# Nanobody mutations at the interface with a glutaredoxin domain-containing protein

The target is a glutaredoxin domain-containing protein from Mesangiospermae.

Target sequence: MDKVIMKLASERAVVVFVRSNCGMCHAVTSLLQGELGVNAAVHELDKDPRGRDMERELSRRLGGAAVPAVFVGGSLVGGTNRVMSLHLAGDLVPMLKNAGALWL

Starting nanobody, numbered sequentially along the chain: QWQLVESGGGLVQAGGSLRLSCTASGRSSLPYVMGWYRQTAGNEREWVAFISESGRTLYADSVKGRFTISRDNAKNTVYLQMNSLKPEDTAVYYCARLEIPRDSPVVISYWGQGTPVTVSS

Everything said here about structures and binding comes from computational prediction, with nothing measured.

## CDR3 and CDR2 against the target's leucines

Trial 1 tests Val106Asp, and the takeaway is that predicted binding deteriorates sharply. In the starting design, which serves as the parent until a variant improves on it, Val106 of CDR3 rests against Leu62 in a target helix. With aspartate, the binder cannot be placed reliably on the target. A charge beside a hydrophobic side chain is a plausible cause, and the mutation is dropped.

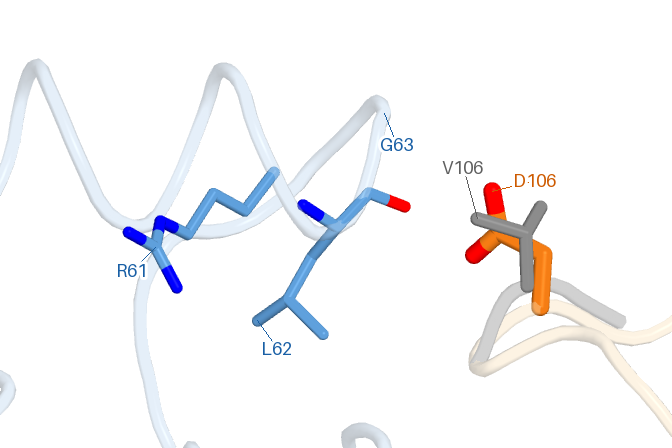
Val106Asp beside target Arg61, Leu62 and Gly63, with the old side chain gray, the new one orange and target residues blue. Dashes in these pictures mark polar contacts in a single prediction; some don't hold up in repeat predictions, and the text doesn't count them.

When it comes to Phe50Ala+Ile51Phe in trial 2, modelled binding stays about where it was. In CDR2, Phe50 covers target Met84 and Leu88, whereas alanine only grazes Leu88. Position 51 hardly reaches that leucine with either side chain. A new hydrogen bond from binder Asp61 to target Ser30 may offset the lost packing. The parent is unchanged.

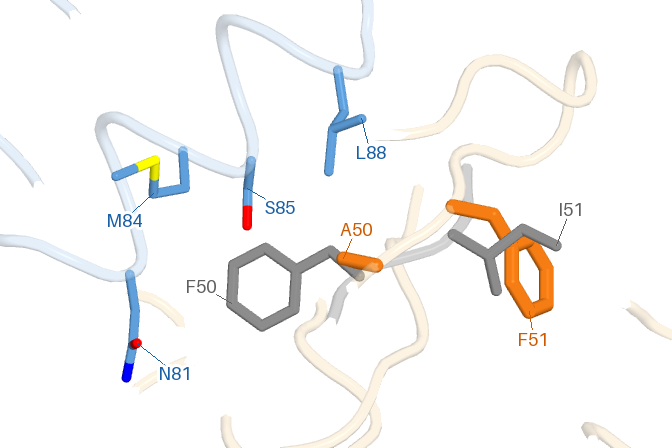
Phe50Ala+Ile51Phe with target Asn81, Met84, Ser85 and Leu88.

Introduced in trial 3, Arg56His impairs predicted binding. Arg56 of CDR2 lies against target Leu88 and hydrogen bonds to the backbone of His87 and Leu88, near the end of a helix. The histidine variant has no dependable modelled position, but its shorter side chain probably cannot reach the same backbone atoms. Arg56 stays.

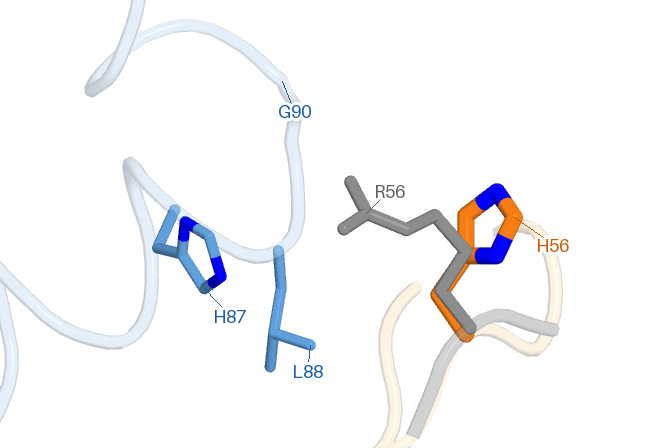
Arg56His near target His87, Leu88 and Gly90.

What Val107Thr does in trial 4 is weaken computed binding. Val107 of CDR3 nestles against target Asn81 and Arg82. Threonine has nearly the same shape but trades a methyl for a hydroxyl, which may be costly to bury even beside polar residues. The variant's placement is too uncertain to show new contacts, and valine is retained.

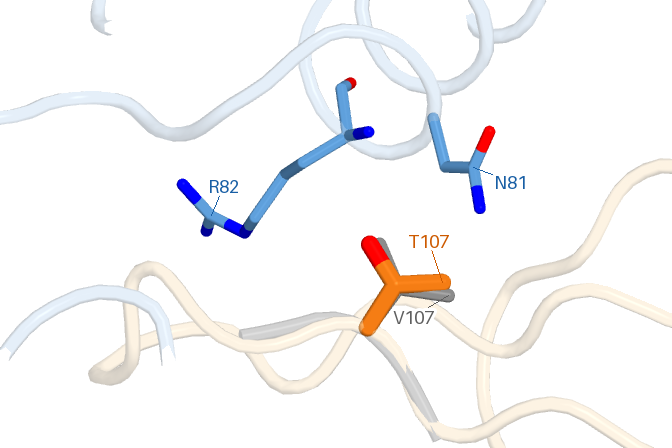
Val107Thr next to target Asn81 and Arg82.

## CDR3 along the target strand and neighboring helix

According to the structural model, Pro105Val+Val106Leu in trial 5 leaves binding essentially unaffected. Binder Pro105 touches Leu76 on a target strand, and valine extends that contact to Val77. Leu106 meets target Leu62 just as Val106 does. These CDR3 positions seem to accept other aliphatic side chains without benefiting from them, and neither mutation is kept.

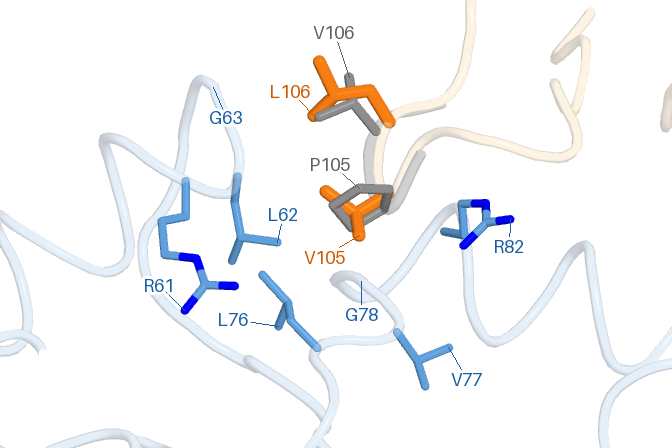
Pro105Val+Val106Leu among target residues including Leu62, Leu76 and Val77.

The takeaway for Pro105Val+Ile108Lys, trial 6, is that predicted binding holds roughly steady. Val105 again reaches target Val77 as well as Leu76. CDR3 position 108 makes no lasting target contact as isoleucine or lysine, which may be why a charge is tolerated there. The starting design remains the parent.

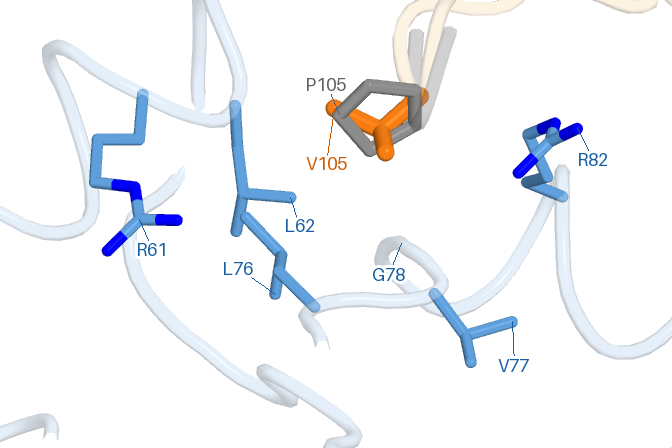
Pro105Val by the target strand residues Leu76, Val77 and Gly78.

With Val106Gln in trial 7, modelled binding gets better. Glutamine preserves valine's contact with target Leu62, extends to Gly63 and hydrogen bonds to the backbone of Arg61. Its methylenes can lie along the leucine while its neutral amide finds a polar partner. That combination may explain the difference from leucine, which offers only packing, and aspartate, which is short and charged. This design becomes the parent.

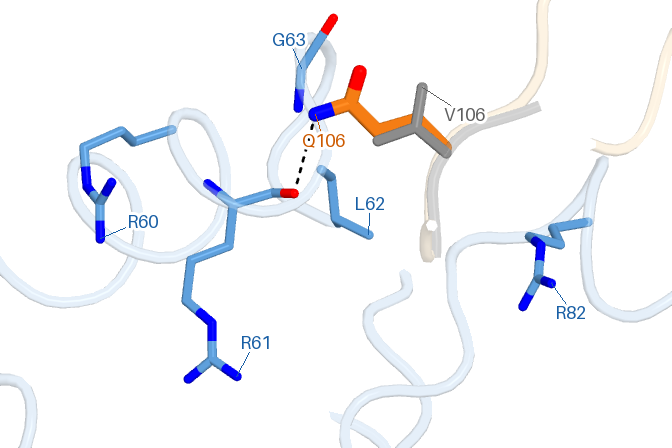
Val106Gln with target Arg60, Arg61, Leu62, Gly63 and Arg82.

## The CDR loops around the Asn81 helix

Introduced together in trial 8, Ser52Gly+Leu98Tyr+Pro101Asn impair predicted binding. In CDR2, glycine gives up most of Ser52's contact with target Leu88. In CDR3, Tyr98 keeps leucine's contact with target Asn81 and adds a hydrogen bond to it, while Asn101 retains proline's backbone hydrogen bond to target Arg82.

Elsewhere, binder Tyr37 gains contact with target Met24, and binder Leu58 with target His87. However, binder Arg56 loses its bond to the target Leu88 backbone, and binder Ile100 leaves target Arg82. The losses around Leu88 may outweigh the gains, though no single mutation can be blamed. None is kept.

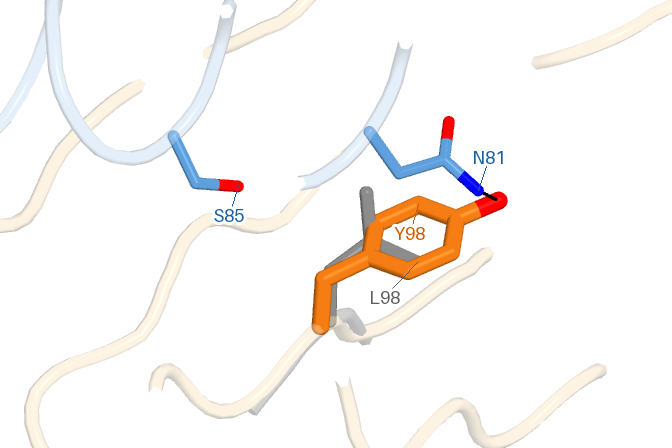
Leu98Tyr beside target Asn81 and Ser85.

What Leu98His+Pro101Arg+Pro105Tyr does in trial 9 is weaken expected binding. In the parent, these CDR3 positions meet target Asn81, Arg82 and Leu76, respectively. The variant yields no trustworthy arrangement of the complex, so its contacts cannot explain the result. Replacing both prolines could loosen the loop, and the larger side chains could fit poorly. The parent stands.

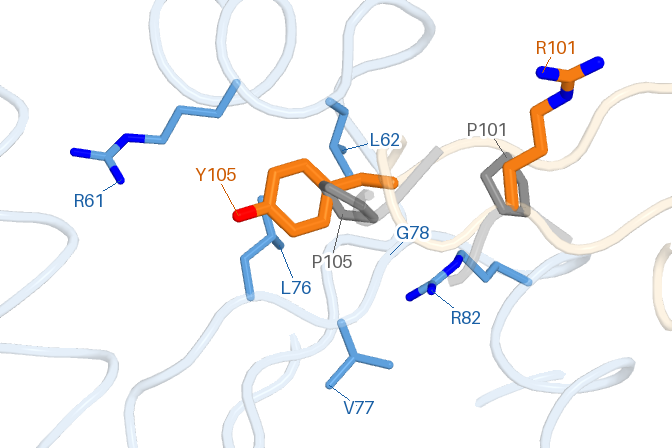
Pro101Arg+Pro105Tyr with target residues including Leu76, Val77 and Arg82.

According to the model, Pro101Leu+Ser109Met in trial 10 increases binding greatly. Both sit in CDR3. Leu101 keeps the backbone hydrogen bond to target Arg82, and Met109 just brushes target Asn81, where serine has no stable contact. Binder Ile100 again loses contact with Arg82, so that loss alone is unlikely to explain trial 8.

These small changes do not account for so large a gain. A better-suited loop conformation is possible, but the credit belongs to the pair, and both join Gln106 in the new parent.

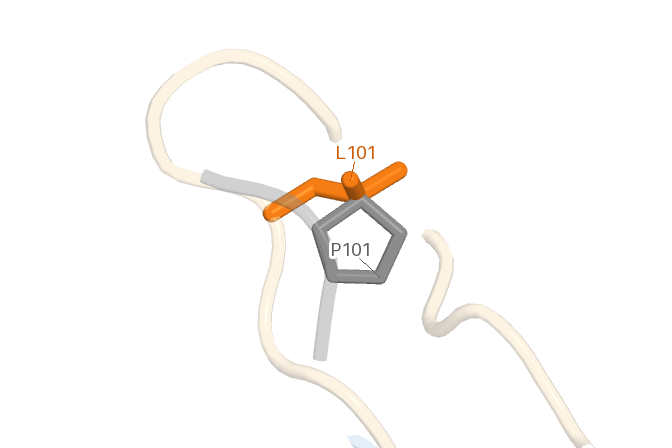
Pro101Leu, with no target residue near enough to be drawn.

For Met34Asp in trial 11, the takeaway is that computed binding holds about steady. This CDR1 position has no persistent target contact before or after. Its side chain usually points into a nanobody's core, so an unchanged binding prediction does not establish that the fold tolerates a charge there. The parent keeps methionine.

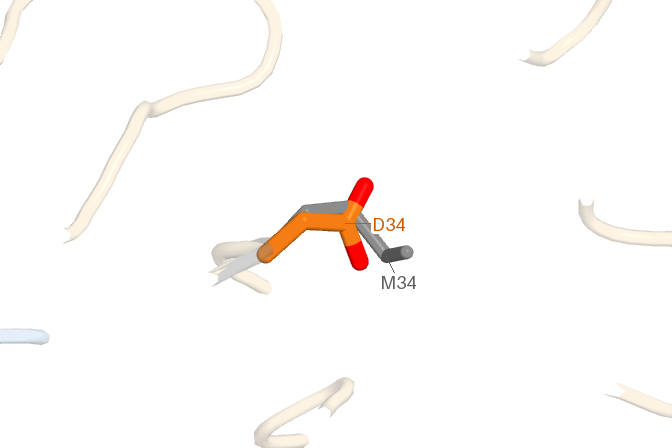
Met34Asp, with no target residue close enough to appear.

## CDR2 and CDR3 from Leu88 across to Leu62

When it comes to Ser52Met+Val107Asn in trial 12, predicted binding gets much worse. Met52 keeps serine's contact with target Leu88 and reaches Ala89. Asn107 still lies against target Asn81 and Arg82, adding hydrogen bonds to the Arg82 backbone and Ser85, and binder Tyr37 gains packing against Asn81.

The added contacts do not explain the decline. The new bonds may fail to repay the cost of stripping water from an amide, which would agree with Val107Thr, but the bulk of Met52 could also matter. Both mutations are discarded.

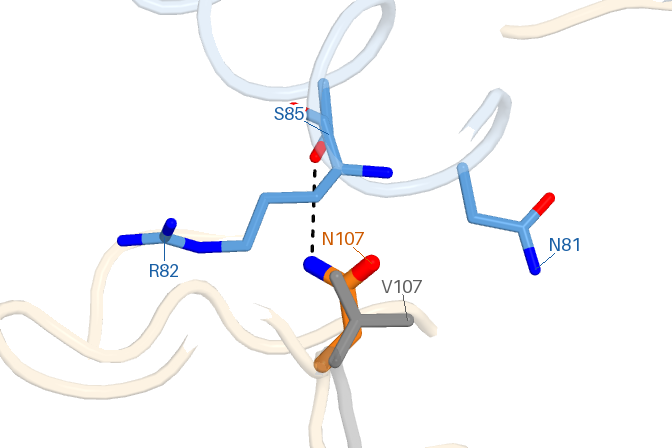
Val107Asn with target Asn81, Arg82 and Ser85.

When introduced in trial 13, Arg56Tyr+Gln106Tyr severely impairs modelled binding. Tyr56 still touches target Leu88 but lacks arginine's bonds to the His87 and Leu88 backbone. Tyr106 preserves glutamine's bond to the target Arg61 backbone and its contact with Leu62, and also leans on Arg61. Given Arg56His, the missing arginine bonds are a likely contributor, although Tyr106 may share responsibility. The parent is retained.

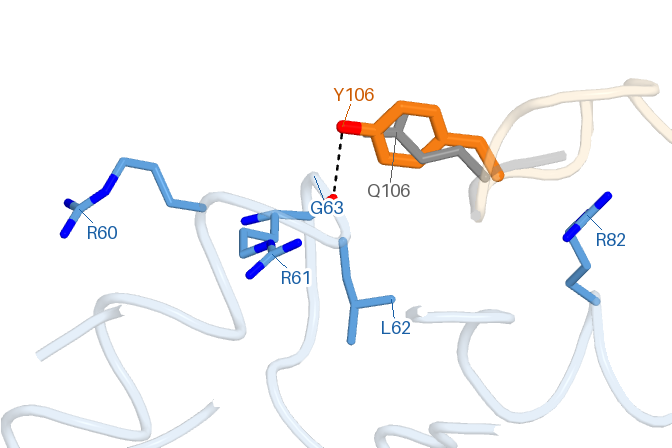
Gln106Tyr near target Arg60, Arg61, Leu62 and Gly63.

What Phe50Tyr+Leu58Ser+Gln106Tyr does in trial 14 is weaken predicted binding greatly. Tyr50 maintains the packing against target Met84 and Leu88 and adds a hydrogen bond to Asn81. Also in CDR2, shrinking Leu58 to serine loses target Met84 while keeping Leu88. Tyr106 touches target Leu62 but here lacks the bond to the Arg61 backbone. Thinner hydrophobic cover and the missing bond could both contribute, and the set is rejected.

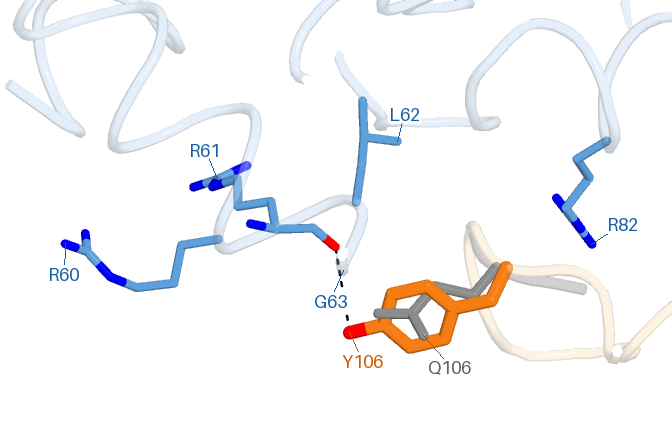
Gln106Tyr with target Arg61, Leu62, Gly63 and Arg82.

## The surface facing Met84 and Leu88

According to the structural model, Met34Asp+Phe50Ile+Leu98Ile in trial 15 increases binding. Ile50 covers target Met84 and Leu88 as phenylalanine does, with less bulk. Ile98 only skims target Asn81 and Ser85, where leucine sits against Asn81, and binder Met109 now settles onto that asparagine. Asp34 makes no steady target contact, and binder Val33 loses touch with target Leu88.

The isoleucines may let the helix seat more comfortably. Met34Asp alone changes little in trial 11, which points toward them, but neither is tested separately. All three mutations pass into the new parent.

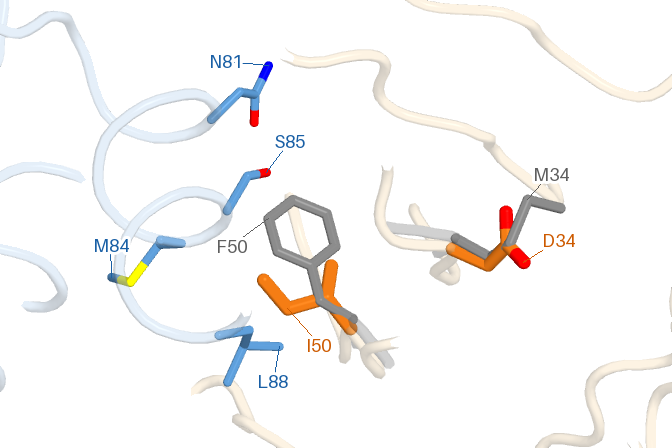
Met34Asp+Phe50Ile with target Asn81, Met84, Ser85 and Leu88.

The takeaway for Ile50Trp+Leu101Trp in trial 16 is that predicted binding deteriorates sharply. Trp50 spreads beyond target Met84 and Leu88 to Thr80 and Asn81, while Trp101 keeps the backbone bond to target Arg82. Binder Val33 regains target Leu88, but framework Trp47 loses target Met84. The large ring at position 50 may crowd its neighbors, though an effect of Trp101 on the loop cannot be excluded. Neither mutation is kept.

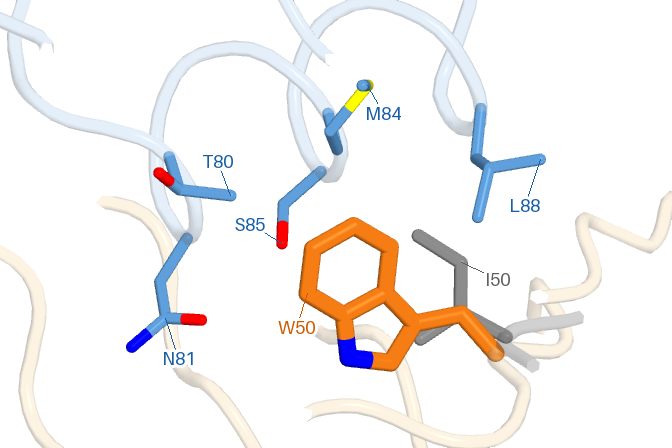
Ile50Trp with target Thr80, Asn81, Met84, Ser85 and Leu88.

## The whole interface

The best design comes from trial 15 and carries Met34Asp+Phe50Ile+Leu98Ile+Pro101Leu+Val106Gln+Ser109Met. It is predicted to bind far better than the starting nanobody, and its interface is modelled with confidence.

Final sequence: QWQLVESGGGLVQAGGSLRLSCTASGRSSLPYVDGWYRQTAGNEREWVAIISESGRTLYADSVKGRFTISRDNAKNTVYLQMNSLKPEDTAVYYCARIEILRDSPQVIMYWGQGTPVTVSS

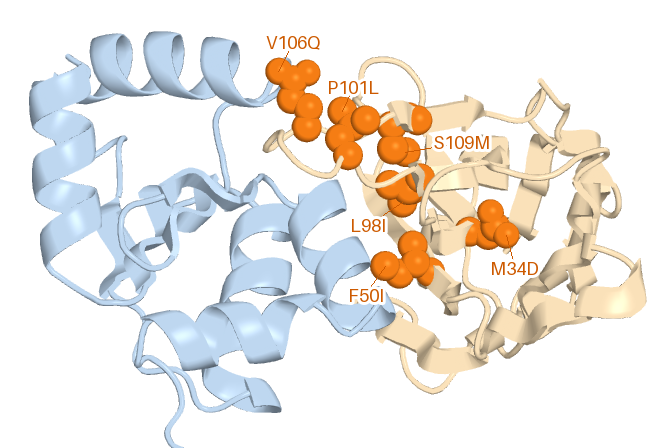
The final complex, with the target pale blue, the binder pale orange and side chains that differ from the start as orange spheres.

The predictions favor a binder that covers the target helix from Asn81 to Leu88. Binder Trp47, Ile50 and Leu58 give target Met84 hydrophobic partners, while Ile50, Ser52 and Leu58 surround target Leu88. Arg56 supplies a long hydrogen bond donor for the backbone at the helix end, and Tyr37 bonds to target Asn81 at the other end. A moderate aliphatic side chain suffices at position 50.

In CDR3, the predictions favor nonpolar Val107 against target Asn81 and Arg82, and neutral Gln106 to combine packing on target Leu62 with a bond to the Arg61 backbone. Positions 101 and 104 hold target Arg82 through their own backbones, and Leu101 with Met109 is favored as a pair.

They argue against replacing Arg56, placing aspartate at 106 or making 107 polar. Tyrosine at 106 and tryptophan at 50 or 101 also warrant caution, although each is tested only in combination. Extra contacts alone are a poor guide, since several variants gain them while predicted binding falls.